# Designing a nanobody against a TetR/AcrR family regulator

The target is a TetR/AcrR family transcriptional regulator from Enterobacterales.

Target sequence: MEVNLVRKTKEEASITKERIIKAAEECFCEHGVYLSSFDMVAKKAKCTRGAIYWHFRDKNELLYHVTQSFRWPLMAELKGLSSGDEHIFNALVSMFRRCINDLSTESQVQHYLKLMIYRCDEAETYKPLQLSLSKFMCDFEKLVKDAMCLSISKGEIDGEDKSVIITNILLYSFYGAVRKFFITGKSQKPLTEFIEILDHILGEFVINNKNYVLDESSD

Starting nanobody, numbered sequentially along its chain: QVQLVESGGRLVQTGGSLRLSCAASGDTSNINGMGWFRQAPGKEREFVAAIRLEEGIPYYADSVAGRFTISRDNAKNTVALQMNSLKPEDTAIYYCAALKYTGPFLSEDYWGQGTQVTVSS

The predicted pose of the binder on its target:
């Protein structure tokens, strides 16, 4: 009974903390990190500034937790890839296409990518946060590289000694497309251009040994 | 692991006073804040008062400002809540809470089991 009361109390505190993090994500996405205040977050979370200050020492700590709460479907899909999957390269391309589709409409993915790639302001006082964000991006990039290496090892693509180059073409064009999407006020053209890069450039590495046929509908 | 033990909750009359106390034990290193929350039946838990041990500056919910005073004993692992001018709406289970930093951006909350405060009209 006493253990159950303590556990229930901890769960209720966690729910309040999560509500504050969600409100902060919305504030940071809409107004930017610099212009968002604990008063604004408290109003949106329907709590007092004191409750926020209890859970988070300052805005940097709050922003850190906002970034850690992101559950990116693309990351989860990449982690789920294994040598038992039928065609790793096709799966990888499909995952990025789904990510682009989610980004093209108002979605949780759009909000978090806007925050992580476009809205996150950096200053010297934010160095530990900057390191955390860098680690998140490095982990993502490692997953993509690992998938590319697996695809090459299965003979799906001709990437002998080129796994880093192919991976970087995918990643840098993705980052560029996402950032350009937000800079242009959510123009769809950068997202379409990224899909063209996938189809024309990355497709050139595909080995047609498993009855895979490249889409050559354009020059 | 931190254990928190509250004491002092009881029945009091409107306009009365009551002092709650909370002691932390166990692995109390890196406790950086202590405070009080309360929960009335059918309502969400709400923040009441807290003090960050490093700074020593208390802060309060608007509903209790000027009536409640949070203080720490000479030992930094004990906190008290002096409640004056009590009202029926102060009736709730009062929970002691401690905040322990586990990294630059990481913290862990610890909670007591609560002590009942009832303010009769």
């Amino acid at each position: 009974m006493e253990v159950n009361l303590v556990r229930k109390t901890k769960e209720e505190a966690s729910i309040t903390k999560e509500r504050i993090i969600k409100a902060a994500e919305e504030c940071f996405c809409e107004h930017g990190v610099y212009l968002s205040s604990f008063d604004m977050v408290a109003k949106k979370a329907k709590c007092t500034r004191g409750a926020i200050y209890w859970h988070f020492r300052d805005k940097n700590e709050l922003l850190y937790h906002v970034t850690q709460s992101f559950r990116w479907p693309l990351m989860a899909e990449l982690k789920g890839l294994s040598s038992g999957d039928e065609h790793i390269f096709n799966a990888l391309v499909s995952m990025f296409r789904r990510c682009i589709n989610d980004l093209s409409t108002e979605s949780q993915v759009q909000h978090y990518l806007k925050l992580m790639i476009y809205r996150c302001d950096e200053a010297e006082t934010y160095k530990p946060l900057q390191l955390s964000l860098s680690k998140f991006m490095c982990d993502f990039e490692k997953l993509v590289k690992d998938a590319m290496c697996l695809s090459i090892s299965k003979g799906e693509i001709d990437g002998e000694d080129k796994s880093v180059i192919i991976t970087n073409i995918l990643l840098y064009s993705f980052y560029g497309a996402v950032r350009k999407f937000f800079i242009t006020g959510k123009s769809q053209k950068p997202l379409t251009e990224f899909i063209e890069i996938l189809d024309h450039i990355l497709g050139e590495f595909v080995i047609n040994n498993k009855n895979y046929v490249l889409d050559e509908s354009s020059d | 692991q931190v254990q928190l033990v509250e004491s002092g909750g009881r029945l009091v009359q409107t306009g009365g006073s009551l002092r709650l106390s909370c002691a932390a034990s166990g692995d109390t290193s890196n406790i950086n804040g202590m405070g009080w929350f309360r929960q009335a039946p059918g309502k969400e838990r709400e923040f009441v008062a807290a003090i960050r041990l490093e700074e020593g500056i208390p802060y309060y919910a608007d509903s209790v400002a000027g009536r409640f005073t949070i203080s720490r004993d000479n030992a930094k692992n004990t906190v008290a809540l002096q409640m004056n001018s009590l009202k029926p709406e102060d009736t709730a289970i009062y929970y002691c809470a401690a905040l322990k930093y586990t990294g630059p951006f990481l913290s862990e909350d610890y909670w007591g089991q609560g002590t009942q405060v009832t303010v009769s009209s």

All structures and binding effects described here are computed rather than measured.

## Gly35→Tyr, Tyr101→Phe and Phe105→Arg

What happens when the binder receives Gly35→Tyr in its CDR1 loop, with Tyr101→Phe and Phe105→Arg in CDR3?

Predicted affinity is lower. The mutations add a ring at 35, remove a hydroxyl at 101 and replace a ring with a positive charge at 105. Neither design can be placed reliably on the target, so contacts cannot explain the difference. The starting nanobody remains the template, the best design so far and the basis for new variants.

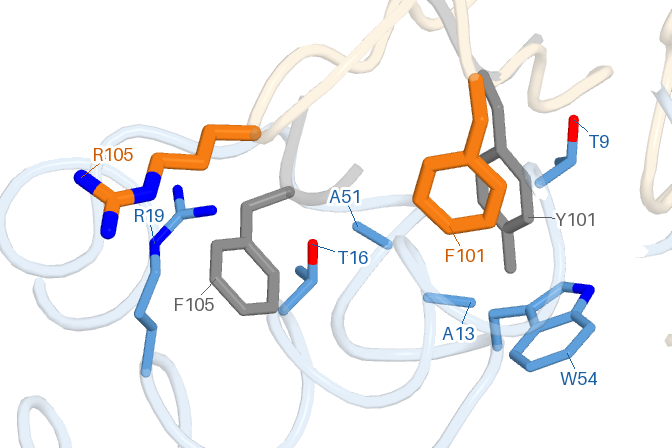
Phe105→Arg and Tyr101→Phe near target Thr9, Arg19 and Trp54, with the old binder laid onto the new pose (old side chains gray, new ones orange, target residues blue). Each close-up shows one of several predicted models, with close polar atoms joined by dashes; the discussion ignores those that don't recur across predictions.

## Gly35→Ser and Asp109→Arg

How does the smaller Gly35→Ser fare alongside Asp109→Arg in CDR3?

This variant is predicted to bind more weakly. It adds a small polar side chain and reverses a charge, but still has no dependable binding position from which to read a cause. Neither mutation is kept.

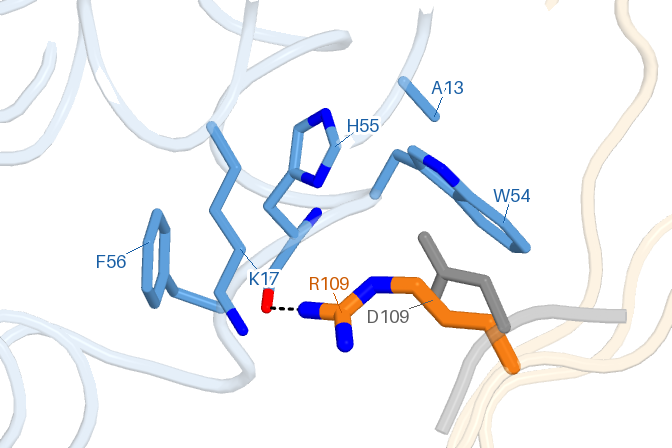
Asp109→Arg with target Lys17, Trp54 and His55.

## Phe105→Tyr and Leu106→Glu

What do the neighboring CDR3 mutations Phe105→Tyr and Leu106→Glu do?

The modelled interaction gets much stronger, and the binder now takes up a defined position. Its Tyr105 rests against Glu61 and Tyr64 on a target helix, while its backbone hydrogen-bonds to target His65. Binder Glu106 only grazes these residues and target Arg57.

Tyrosine keeps the ring and adds a hydroxyl, which may suit a surface that is both aromatic and polar. Glutamate may tolerate a lightly contacted site better than oily leucine. Their contributions cannot be separated, and both enter the template.

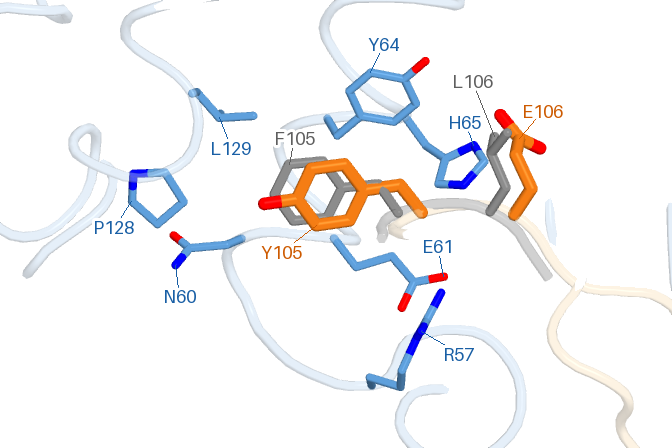
Phe105→Tyr and Leu106→Glu with target Arg57, Glu61, Tyr64 and His65.

## Met34→Arg and Leu99→Lys

What comes of adding positive charge through Met34→Arg in CDR1 and Leu99→Lys in CDR3?

The pair is predicted to strengthen binding. Like the leucine before it, binder Lys99 lies against target Trp54, but it also hydrogen-bonds to that residue's backbone. Binder Asp109 now presses against Trp54 too, while position 34 only brushes it before and after.

Lysine offers a greasy stem with a polar tip, a plausible source of the gain, although Arg34 may contribute. This variant becomes the template.

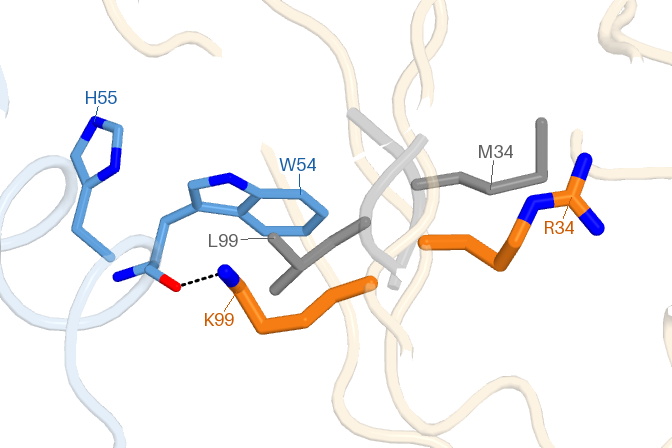
Leu99→Lys and Met34→Arg with target Trp54 and His55.

## Gly33→Ser, Arg52→Tyr and Ala97→Phe

How does binding respond to Gly33→Ser in CDR1, Arg52→Tyr in CDR2 and Ala97→Phe in CDR3?

Predicted affinity is far lower, and the binder's placement becomes uncertain. In the template, Arg52 lies along target Tyr53 and Arg57, hydrogen-bonding to both backbones and to the Tyr53 side chain. Binder Ala97 sits against target Trp54, which Gly33 skims. Phenylalanine may crowd that tryptophan, and tyrosine may not reproduce arginine's bonds, but neither effect is isolated. The template stays.

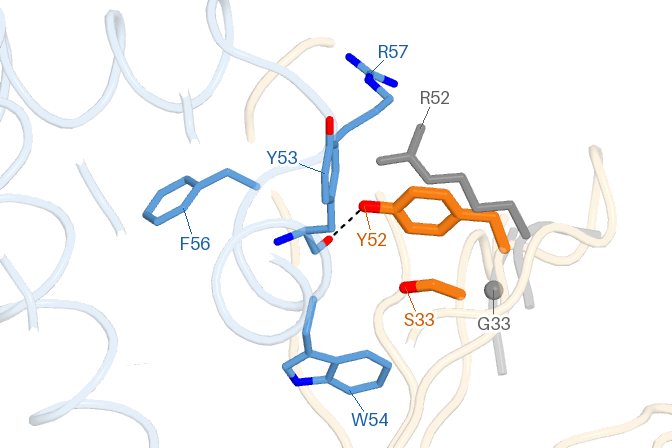
Arg52→Tyr and Gly33→Ser with target Tyr53, Trp54 and Arg57.

## Gly35→Phe, Ala98→Phe and Lys99→Trp

What is the effect of the aromatic mutations Gly35→Phe, Ala98→Phe and Lys99→Trp?

Together they are predicted to be very harmful, leaving no reliable pose. The template's Gly35 and CDR3 residue Ala98 lie at the fringe of target Trp54, while its Lys99 bonds to that residue's backbone. Rings can stack well on tryptophan, but here they may overfill the space or disturb the nanobody's fold. The variant is discarded.

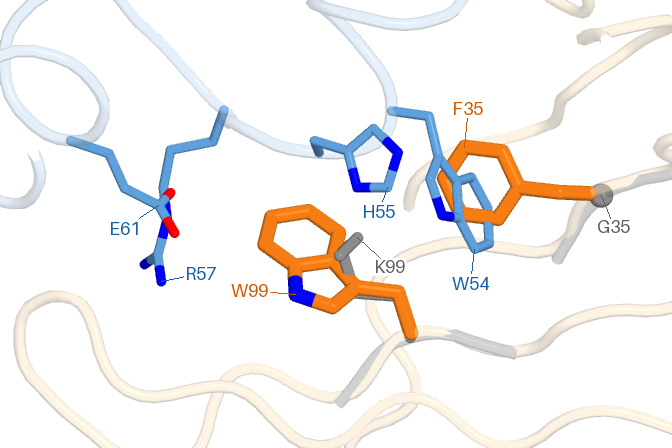
Lys99→Trp and Gly35→Phe near target Trp54 and His55, with the variant laid onto the template's pose.

## Arg52→Trp and Lys99→Tyr

What if Arg52→Trp and Lys99→Tyr exchange flexible, charged side chains for rings?

The modelled interaction gets much weaker, and the binder has no clear placement. Both original residues combine close packing with hydrogen bonds to the target backbone, at Tyr53 and Arg57 for one and Trp54 for the other. Rigid rings may be unable to reach the same atoms. The template keeps Arg52 and Lys99.

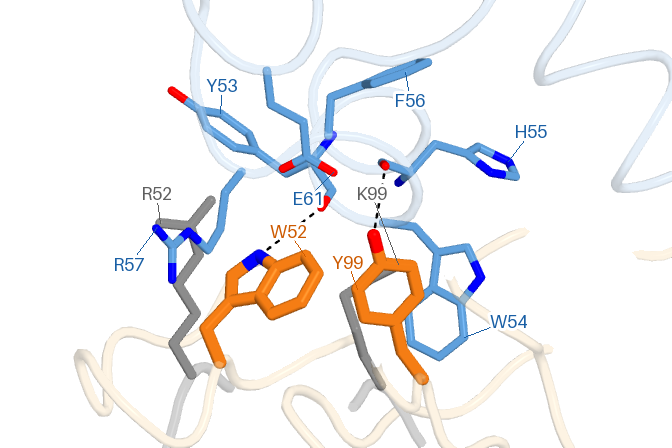
Arg52→Trp and Lys99→Tyr with target Tyr53, Trp54 and Arg57.

## Lys99→Leu and Asp109→Tyr

Where does the reversion Lys99→Leu lead when combined with Asp109→Tyr?

It leads to lower predicted affinity. Binder Leu99 still touches target Trp54 but cannot bond to its backbone. Binder Tyr109 gives up aspartate's hydrogen bond to Trp54, lies against both Trp54 and target His55, and bonds to the histidine's side chain and backbone. Elsewhere, binder Arg52 and Glu106 lose hydrogen bonds to target Arg57.

The new contacts apparently do not repay these losses, which shows why the whole interface needs inspecting. The template is unchanged.

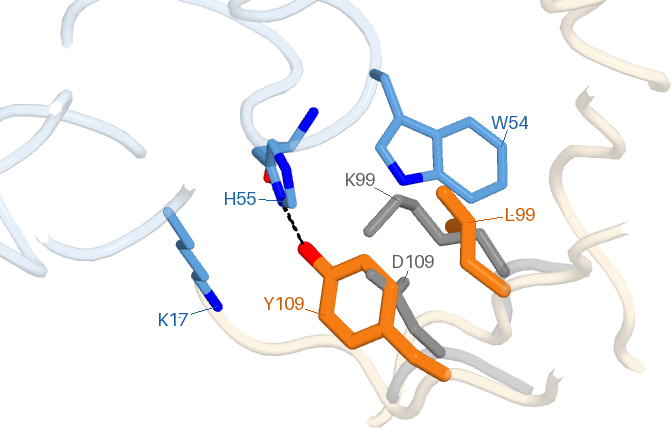
Asp109→Tyr and Lys99→Leu with target Lys17, Trp54 and His55.

## Arg52→Tyr and Tyr101→Gln

How does Arg52→Tyr behave with Tyr101→Gln as its partner?

The combination is predicted to weaken binding. Binder Tyr52 still lies against target Tyr53 and Arg57, but its hydrogen bonds now go to the backbones of Tyr53 and Trp54. Binder Gln101 loses the tyrosine's packing against Arg57 and finds no lasting contact.

Target Arg57 gains a salt bridge with binder Glu54, yet loses its bonds to the binder backbone at Gly103 and Glu106. A looser hold on Arg57 may explain the result, and neither mutation is retained.

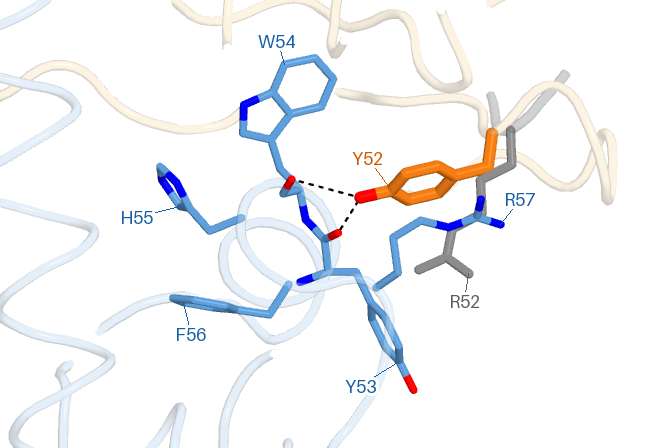
Arg52→Tyr with target Tyr53, Trp54 and Arg57.

## Arg34→Ile and Gly35→Leu

What follows when Arg34→Ile and Gly35→Leu make CDR1 more hydrophobic?

The variant is predicted to bind far more weakly, with no trustworthy pose. Both original residues make only glancing contact with target Trp54, so lost contacts explain little. Every variant replacing binder Gly35 so far fares worse, suggesting little room for a side chain, though other mutations always accompany the change. The template stands.

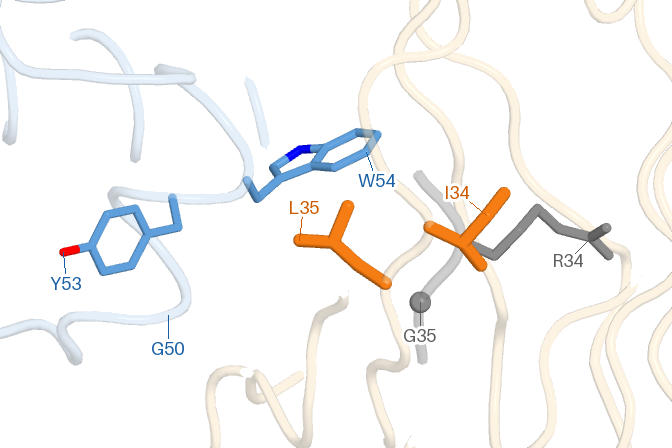
Gly35→Leu and Arg34→Ile with target Gly50, Tyr53 and Trp54.

## Tyr101→Arg and Glu106→Asp

Do Tyr101→Arg and Glu106→Asp in CDR3 shift the balance?

They are predicted to be harmless, leaving affinity about the same. Binder Arg101 replaces packing against target Arg57 with a nearby like charge. The shorter Asp106 loses glutamate's hydrogen bond to target Tyr64, and the binder backbone at 103 and 106 no longer bonds to Arg57. Binder Tyr59 in CDR2 gains a hydrogen bond to the backbone of target Trp54, which may partly compensate. With no clear gain, the template stays.

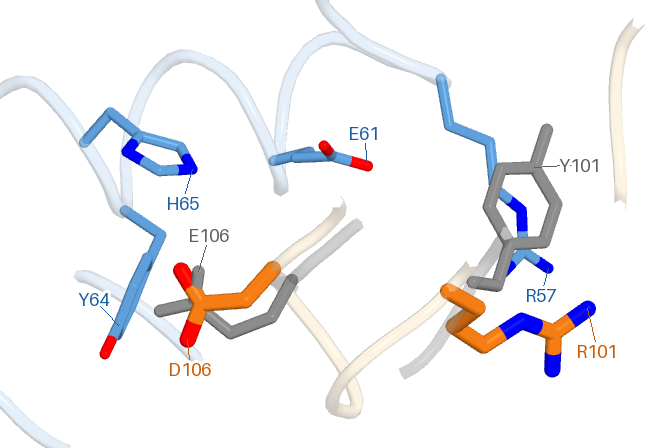
Glu106→Asp and Tyr101→Arg with target Arg57, Glu61, Tyr64 and His65.

## Asn32→Glu, Tyr101→Arg and Pro104→Glu

What if Tyr101→Arg comes instead with Asn32→Glu in CDR1 and Pro104→Glu in CDR3?

This variant is predicted to bind more tightly. Binder Arg101 is again close to target Arg57, but now forms a salt bridge with target Glu61. Where proline merely brushes Arg57, binder Glu104 bonds to it through its backbone and forms a salt bridge with target Lys127. Binder position 32 goes from no lasting contact to grazing Arg57.

Binder Lys99 and Tyr105 gain packing against target His55 and Glu61, respectively, while binder Gly103 and Glu106 lose their hydrogen bonds to the target. The matched charges plausibly outweigh those losses, though no single mutation can claim the credit. All three join the template.

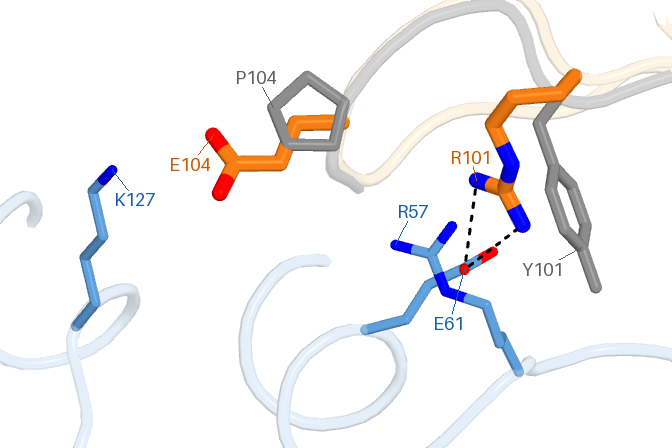
Tyr101→Arg and Pro104→Glu with target Arg57, Glu61 and Lys127.

## Gly35→Met, Arg101→Ser and Tyr105→Gln

How does this template respond to Gly35→Met, Arg101→Ser and Tyr105→Gln?

Predicted affinity is much lower, and the binder can no longer be placed with confidence. Serine cannot form Arg101's salt bridge with target Glu61. Glutamine lacks the broad ring that binder Tyr105 sets against target Asn60, Glu61, Tyr64 and Pro128, and methionine adds bulk at 35. Any of these could be responsible, and none is carried forward.

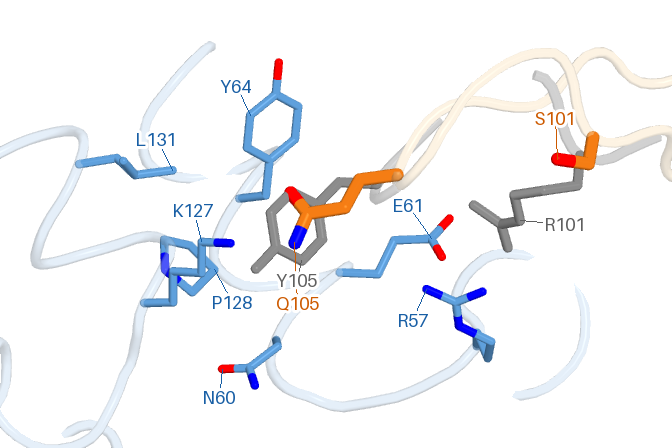
Tyr105→Gln and Arg101→Ser near target Glu61, Tyr64 and Pro128, with the variant laid onto the template's pose.

## Arg52→Pro, Tyr59→Val and Tyr105→Asn

What do the smaller side chains of Arg52→Pro, Tyr59→Val and Tyr105→Asn bring?

They are predicted to weaken binding greatly. Binder Pro52 loses arginine's hold on target Tyr53 and Arg57. Binder Val59 scarcely reaches target Gly50, whereas tyrosine covers both Gly50 and Tyr53. Binder Asn105 packs only against target Tyr64, although its backbone bonds to target His65. The salt bridge from binder Glu104 to target Lys127 also disappears. The shorter residues seem unable to span the interface, and the template is retained.

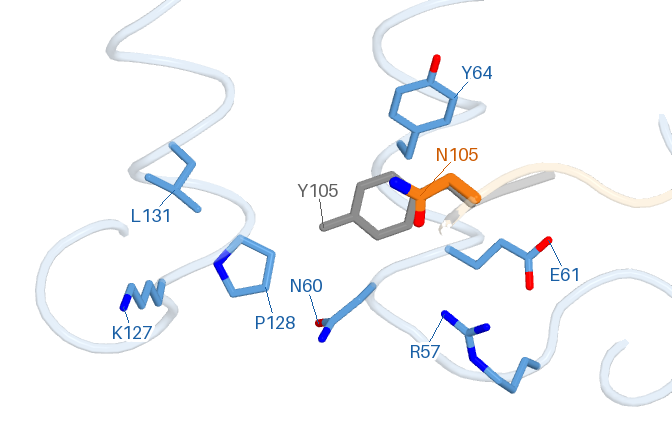
Tyr105→Asn with target Asn60, Glu61, Tyr64 and Pro128.

## Tyr59→Arg and Tyr105→Trp

And what about Tyr59→Arg together with Tyr105→Trp?

The modelled interaction gets far weaker, with no dependable pose. Arginine may fit poorly where binder Tyr59 lies on target Gly50 and Tyr53. Tryptophan may be too large for the site beside target Tyr64 and Pro128. The two possibilities cannot be told apart, and the variant is set aside.

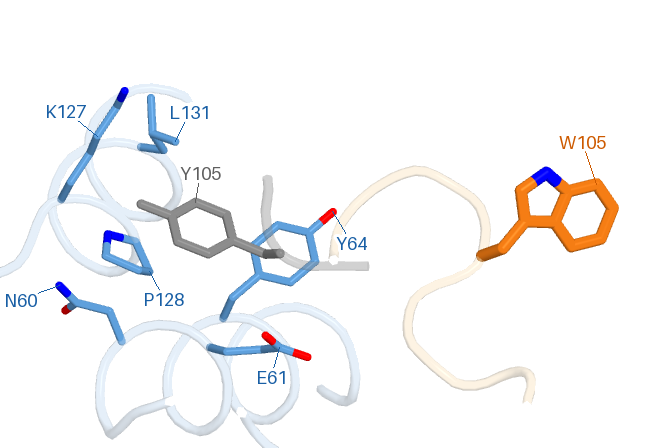
Tyr105→Trp near target Glu61, Tyr64 and Pro128, with the variant laid onto the template's pose.

## The resulting design

The best design overall carries Asn32→Glu, Met34→Arg, Leu99→Lys, Tyr101→Arg, Pro104→Glu, Phe105→Tyr and Leu106→Glu. It is predicted to bind far more tightly than the starting nanobody, with moderate confidence in the modelled interface.

Final sequence: QVQLVESGGRLVQTGGSLRLSCAASGDTSNIEGRGWFRQAPGKEREFVAAIRLEEGIPYYADSVAGRFTISRDNAKNTVALQMNSLKPEDTAIYYCAAKKRTGEYESEDYWGQGTQVTVSS

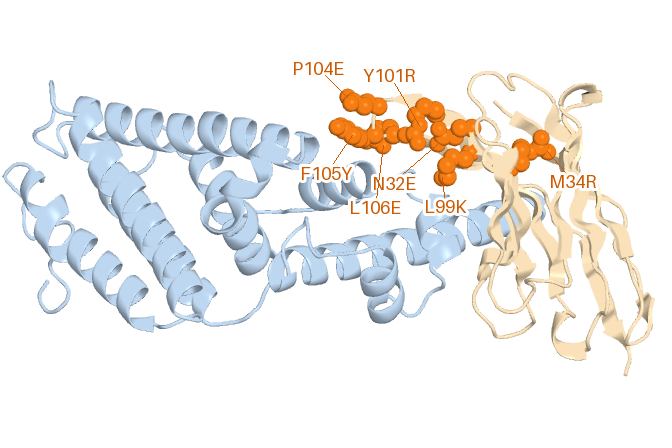
The whole final complex, with the target pale blue, the binder pale orange and side chains that differ from the start as orange spheres.

## What this target wants from a binder

The predictions favor a close fit around target Trp54, supplied by binder Phe37, Phe47, Ala50, Ala97, Lys99 and Asp109. Long, flexible hydrogen-bond donors appear to suit binder positions 52 and 99, where arginine and lysine both pack and reach the target backbone. The binder's framework, left unmutated, extends the interface: Arg45, Tyr95 and Trp111 meet target Thr9, Gln39 bonds to target Glu12, and Glu44 pairs with target Arg19.

They also favor tyrosine at binder position 105, against target Tyr64 and its neighbors, and at 59, against target Gly50 and Tyr53. Added charges seem most useful when they find partners, as binder Arg101 and Glu104 do in target Glu61 and Lys127.

The predictions disfavor replacing binder Gly35, crowding positions 97 to 99 with rings, giving up Arg52, or exchanging Tyr105 for a smaller amide or a larger ring. Because every variant combines mutations, these preferences at individual positions remain inferences.